The binder covers a patch of the Streptomyces SUKH-3 immunity protein, from a toxin-antitoxin system, where a helix and the loop after it lie beside several strands. Aromatic and aliphatic side chains share this surface with a scattering of glutamates.

The target sequence is: MTKDQGRPEWLDVLERCGLRVLETAVPQEAPPVNTAIYSVTGFEVEPVAVIPASSPRAADELDEKWHHCASTSALYGDKGEFLILPPLSGGSEIGWVAVTDPVGEHLPSRIAAVTGSPEFLAVSMDGHHLCAASAEEDDHWVVRHEFS

The starting design, an 87-residue minibinder, is: SVRERIRRALLEVAEEAIQRFRDRGDPDLERKKKIIAALFEYQLEAALERVRKLLREGKKPREEVEREVVEMSGKKLDKLIRFFNYN

Structure prediction before any mutation:
């Protein structure tokens, strides 16, 4: 596969994480980016998993808990597609990107290996289901949210 | 006032973030300052609403509620800045 000159950095980052970027248009149902960010950052947020960052298994536990969140919610479309906010400088300006994950496991760790942080937001193609990983001061969180 | 205490905590975080962008010569500094200013105002109002909610629940003395929210407010703004800018 020949890499084209001038490819955007965010595309390279997502592909290095093992994600396949789709040419699918972002659905109108996708939540506004700021709405999604507020849903995982507010005072009322109750994570579905809290992993101490000091645990020797912190990365493995975050991967497992995020995967459980994604698997038990309706994050993935029929062909495994979901929306991700590119986890790099300027990602909120780029907005949602439709992807699949052919690797199928360890997504937070793969993102951390490329970017230095396991933080990311993922939303279902219908815009209703969010699964996020967040790096807190002493913990890692998995956050689930439903948009109406 | 608790509003003034929250504002001071948020200003510290906002100014540190802006200084980091300035020190590295970020080409989008003015745009990022506007984003941070909007996040600042959002977080201030969210923190004040949090104080009101906890006081309505009546489980903790006012001073304790206010202290906890002031402490959390800076951390929440820092998190917002991270997600909006991925710094």

The binder meets the target through its second and third helices and its C-terminal tail. All structures and outcomes here are computed, not measured. Each round makes one or more substitutions in the best design so far and is compared with it.

Round 1 makes L80S in the third helix, and the variant is predicted to bind far worse. Leu80 rests against the target's Tyr38 and Thr41, whereas serine only hydrogen-bonds to Thr41. The binder's Lys79 also loses its bond to the backbone of target Val40. A small polar group apparently cannot replace the lost packing.

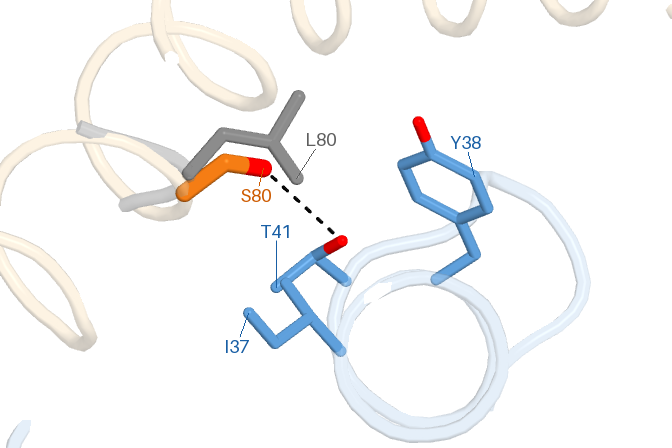
L80S beside target Ile37, Tyr38 and Thr41, with the old side chain gray, the new one orange and target residues blue. These views use one predicted model apiece and draw its polar contacts as dashes; the discussion ignores those that don't recur across predictions.

Round 2 tries L80F, and predicted affinity decreases. The ring lies against target Ile37 and Tyr38 but gives up Thr41, and the binder's Phe84 loses contact with Tyr38. Hydrophobicity alone seems insufficient here, and shape probably matters too.

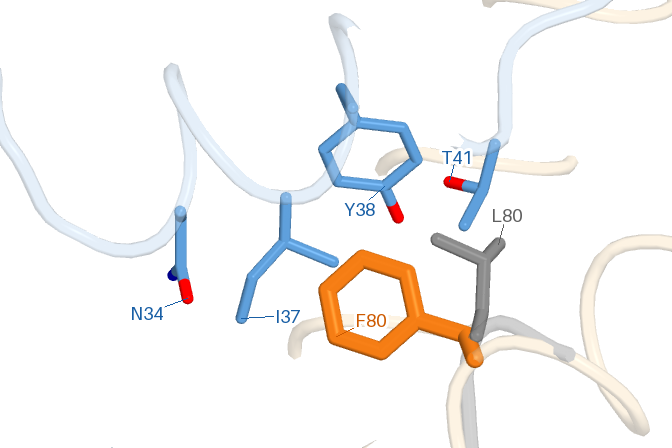
L80F with target Asn34, Ile37, Tyr38 and Thr41.

Round 3 combines L39E, Y42Q and Y86F, with little predicted effect. On the second helix, Glu39 gains packing and a hydrogen bond with target Tyr38, while Gln42 mostly withdraws from that ring. In the tail, Phe86 loses the tyrosine's contacts with target Pro86, Pro87 and Leu88. Gains and losses may cancel.

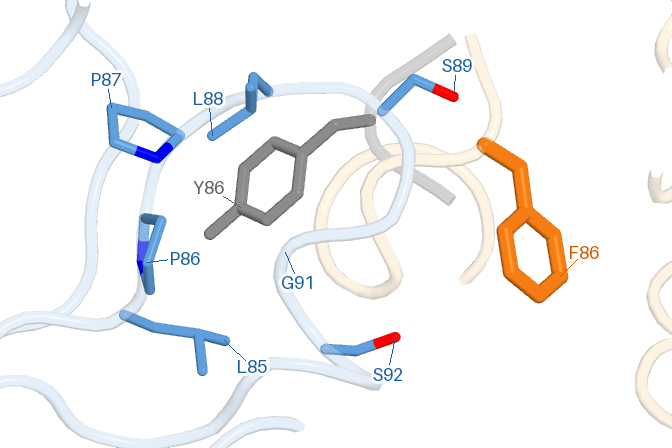
Y86F near target Pro86, Pro87 and Leu88.

In round 4, A46T, K75Q and F84Y leave predicted affinity about the same. Thr46 reaches target Phe43, Gln75 replaces a salt bridge to target Glu137 with a hydrogen bond, and Tyr84 bonds to target Asn34 but leaves Tyr38. Their separate effects cannot be read from this variant.

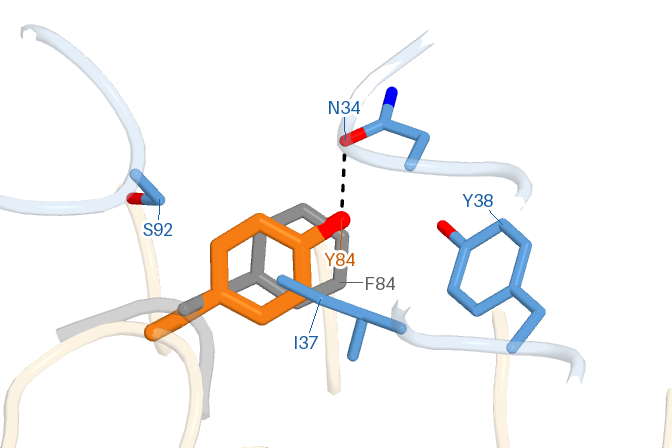
F84Y with target Asn34, Ile37, Tyr38 and Ser92.

Round 5 takes F84Y alone, and the predicted effect is again neutral. Either ring touches target Ile37, and the backbone hydrogen bond to target Ser92 persists. Trading contact with target Tyr38 for a hydrogen bond to Asn34 looks like an even exchange.

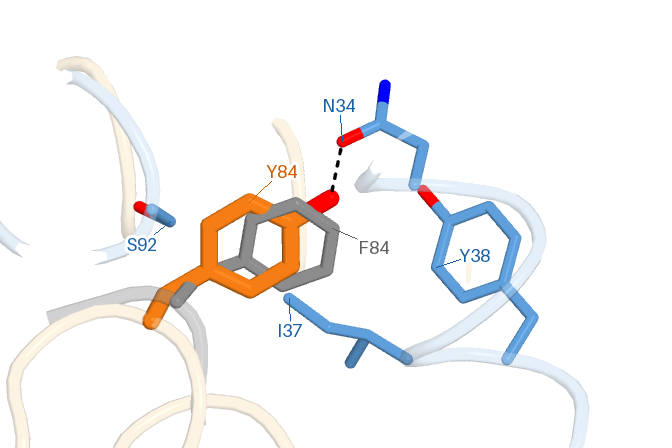
F84Y among target Asn34, Ile37, Tyr38 and Ser92.

Round 6 introduces K53I in the second helix, and the variant is predicted to bind about as well. Lys53 forms a salt bridge with target Glu44, which isoleucine only grazes. That charge pair appears dispensable, perhaps because the binder's Arg50 also pairs with Glu44.

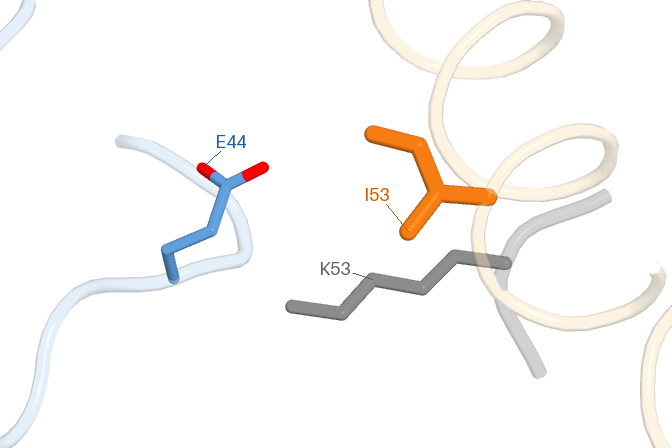
K53I beside target Glu44.

With R82K in round 7, predicted affinity holds steady. Arg82, on the third helix, pairs with target Glu119 and bonds to the backbone of Ala135. Lys82 makes no lasting contact, but the binder's Lys79 takes over both partners, which may compensate.

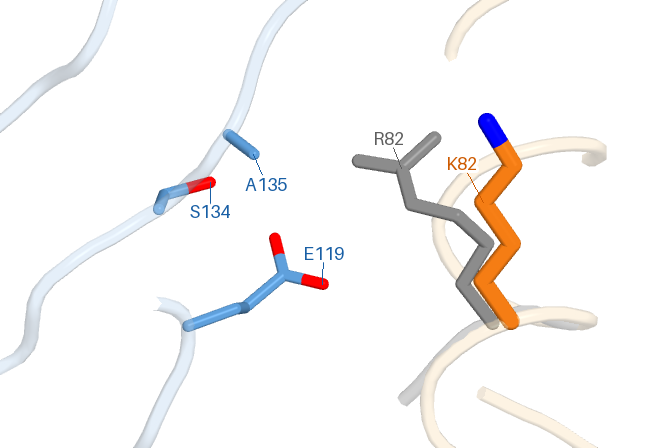
R82K with target Glu119, Ser134 and Ala135.

Round 8 makes F83Y, with essentially no predicted change. Phe83 sits between the target's helix and strands, against Ile37, Val40, Thr41, Glu119, Leu121 and Ser134. Tyrosine keeps all but Ser134, suggesting that this broad site accommodates an added hydroxyl.

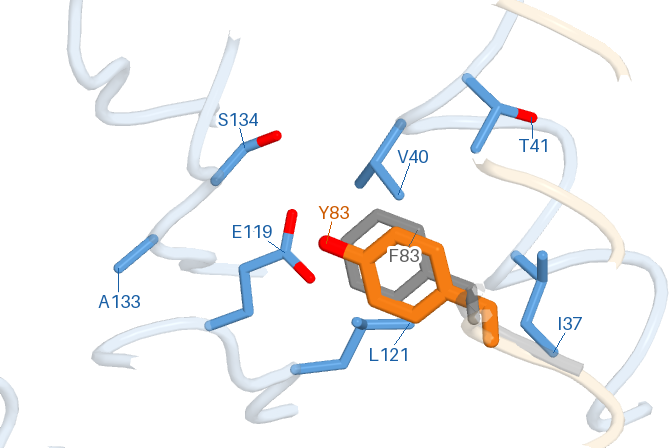
F83Y among target Ile37, Val40, Thr41, Glu119, Leu121 and Ser134.

Round 9 brings together Q43F, V69W and M72F, and the predicted effect is strongly negative. Beforehand, the binder's Val69 and Met72 lie against target Phe43, and its Gln43 just brushes that ring. The variant cannot be placed reliably on the target, so its contacts are unknown. Crowding by the larger aromatics is plausible, but no single substitution can be blamed.

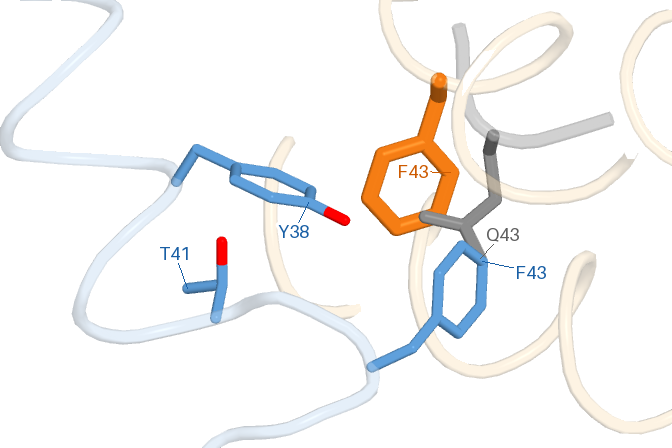
The binder's Q43F with target Tyr38, Thr41 and Phe43.

Round 10 tests R31V in the second helix, and predicted affinity is about level. Valine loses the arginine's salt bridge to target Glu93, while the backbone of binder Asn85 gains a hydrogen bond to target Ser89. The bridge either contributes little or is compensated.

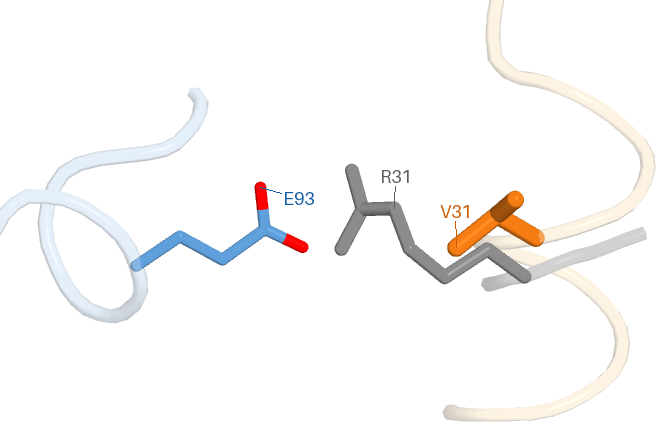
R31V beside target Glu93.

Round 11 combines Y42H, Q43Y and K79S, and the design is predicted to bind worse. His42 still meets target Tyr38, and Tyr43 settles against target Phe43. Ser79 keeps only target Thr41, losing the lysine's salt bridge to Glu136 and its hydrogen bonds to Ser134 and the Val40 backbone. That loss is a likely cause, though K79S is not tested alone.

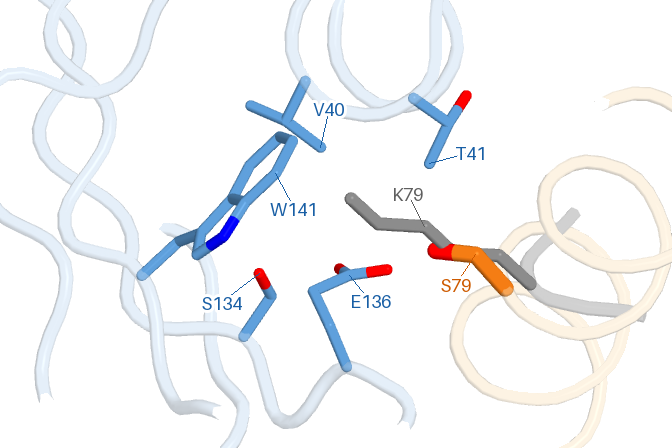
K79S with target Val40, Thr41, Ser134, Glu136 and Trp141.

In round 12, R7Y, R50E and Y86N have a neutral predicted effect. Position 7, on the first helix, has no stable contact either way. Glu50 still touches target Phe43 but now puts a negative charge near Glu44, the arginine's former partner. Asn86 exchanges the tyrosine's packing for a backbone-to-backbone hydrogen bond with target Leu88.

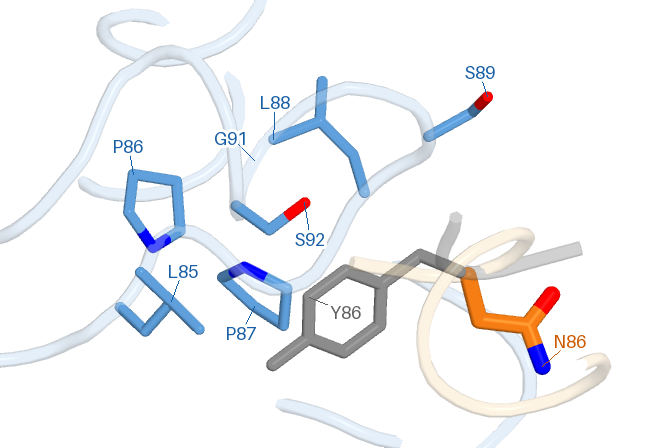
Y86N near target Pro86, Pro87, Leu88 and Ser89.

Round 13 makes L80H, and the predicted effect is negative. Histidine keeps contact with target Tyr38 but, like phenylalanine, loses Thr41, and binder Lys79 again lets go of the target's Val40 backbone. A flat, rigid ring seems poorly suited to spanning Tyr38 and Thr41. The starting design remains the best design so far.

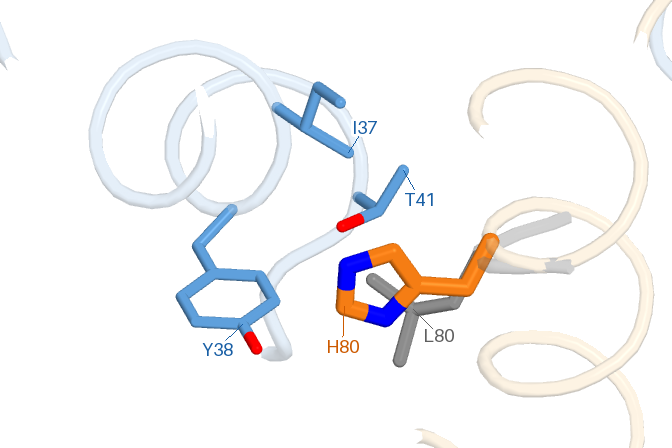
L80H with target Ile37, Tyr38 and Thr41.

Round 14 makes K76L in the third helix, and predicted affinity increases. Lys76 touches target Gly42 and Phe43 and bonds to the Gly42 backbone. Leucine keeps only Phe43, and binder Lys79 loses its bond to target Ser134, so the contacts alone do not explain the gain. A nonpolar side chain may simply be cheaper to bury beside that ring than a charged one. K76L is carried forward.

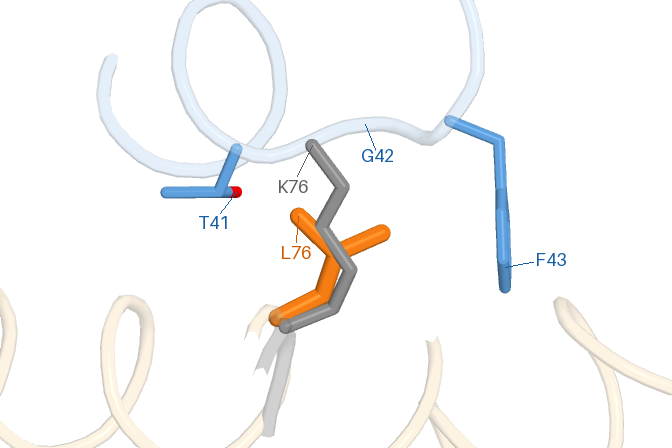
K76L with target Thr41, Gly42 and Phe43.

Round 15 adds N85Y at the end of the third helix, and the variant is predicted to bind about equally well. Both side chains only skim target Leu88, Ser89 and Gly90, with tyrosine also grazing Glu93. The larger ring seems to find nothing substantial to lean on, and Asn85 stays.

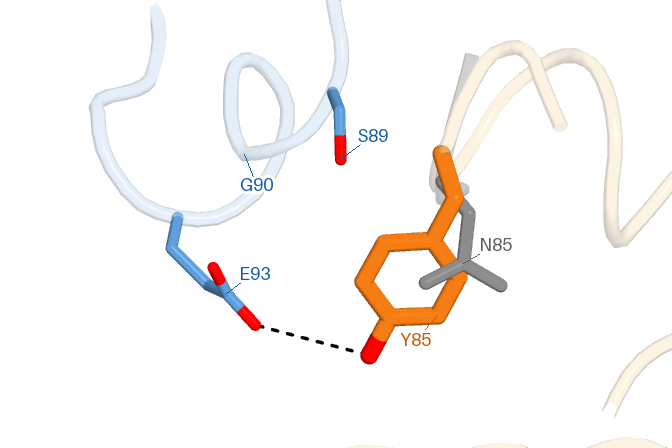
N85Y near target Ser89, Gly90 and Glu93.

Round 16 tries L80K, and the design is predicted to bind better. Lysine preserves the leucine's packing against target Tyr38 and Thr41 and adds hydrogen bonds to the side chain and backbone of Thr41. Its flexible carbon chain probably supplies the fit that serine and the rings lack, while its amine provides the bonding. L80K is kept alongside K76L, the only background in which it is tested.

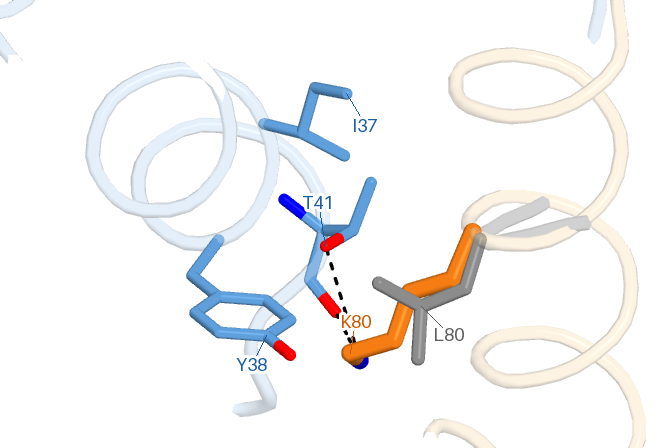
L80K with target Ile37, Tyr38 and Thr41.

Round 17 takes R50E alone, and predicted affinity hardly moves. Glutamate loses the salt bridge to target Glu44 but still lies against Phe43. As in round 12, the charge here seems to matter little, and Arg50 stays.

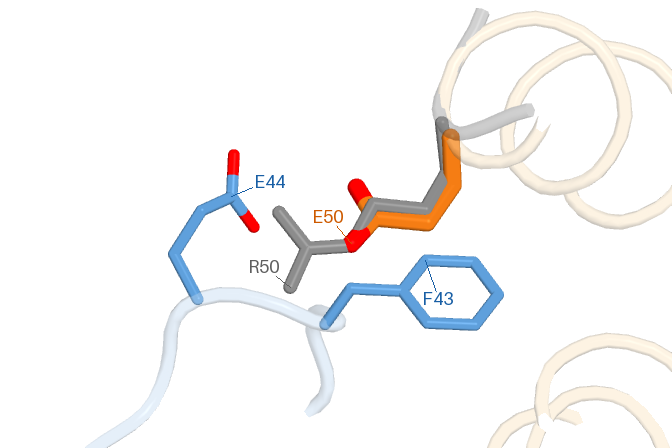
R50E beside target Phe43 and Glu44.

Round 18 combines L39R, Y86G and N87P, and the predicted effect is positive. Where Leu39 rests against target Tyr38, arginine hydrogen-bonds to both Asn34 and Tyr38. Gly86 largely gives up the tyrosine's contacts with target Pro87 and Leu88, while the binder's new Pro87 meets target Ser117, where asparagine has no regular partner. The arginine's polar reach, a rearranged tail or both could be responsible. All three substitutions are kept.

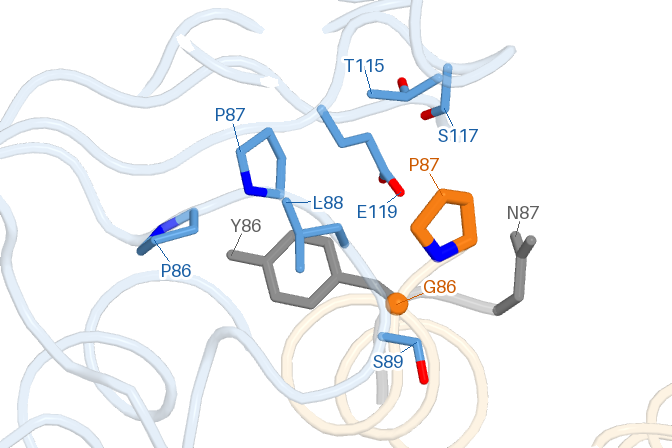
The binder's Y86G and N87P with target Pro87, Leu88, Ser89 and Ser117.

The best design overall carries L39R, K76L, L80K, Y86G and N87P. It is predicted to bind far better than the start, and its interface is modelled with confidence.

Its sequence is: SVRERIRRALLEVAEEAIQRFRDRGDPDLERKKKIIAARFEYQLEAALERVRKLLREGKKPREEVEREVVEMSGKLLDKKIRFFNGP

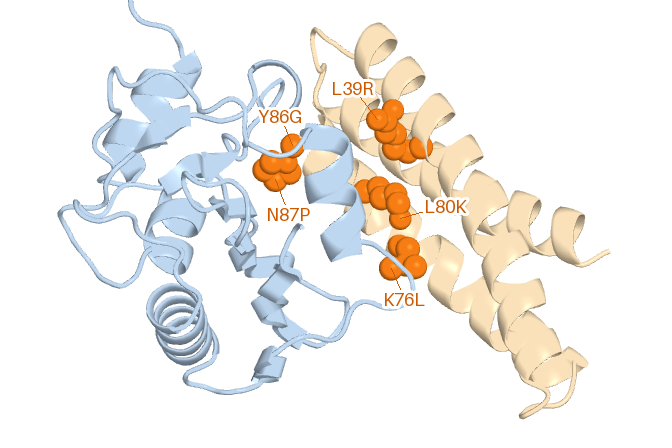
The whole final complex, with the target pale blue, the binder pale orange and side chains that differ from the start as orange spheres.

The predictions favor a binder whose third helix combines packing and hydrogen bonding along the target from Ile37 to Phe43. Binder position 80 does best with a long, flexible side chain that touches target Tyr38 and Thr41 and bonds to the latter, as lysine does. Position 76 favors leucine over lysine beside target Phe43. Aromatics at 83 and 84 cover target Ile37 and its neighbours, and each accepts phenylalanine or tyrosine. Lysine at 79, arginine at 39 and a glycine-proline tail also appear favorable, though that evidence comes only from combined substitutions.

The salt bridges from binder positions 31, 50, 53 and 82 can each be given up singly at little predicted cost. The changes to avoid are a small residue or a ring at 80, several bulky aromatics added together around target Phe43, and probably a short side chain at 79.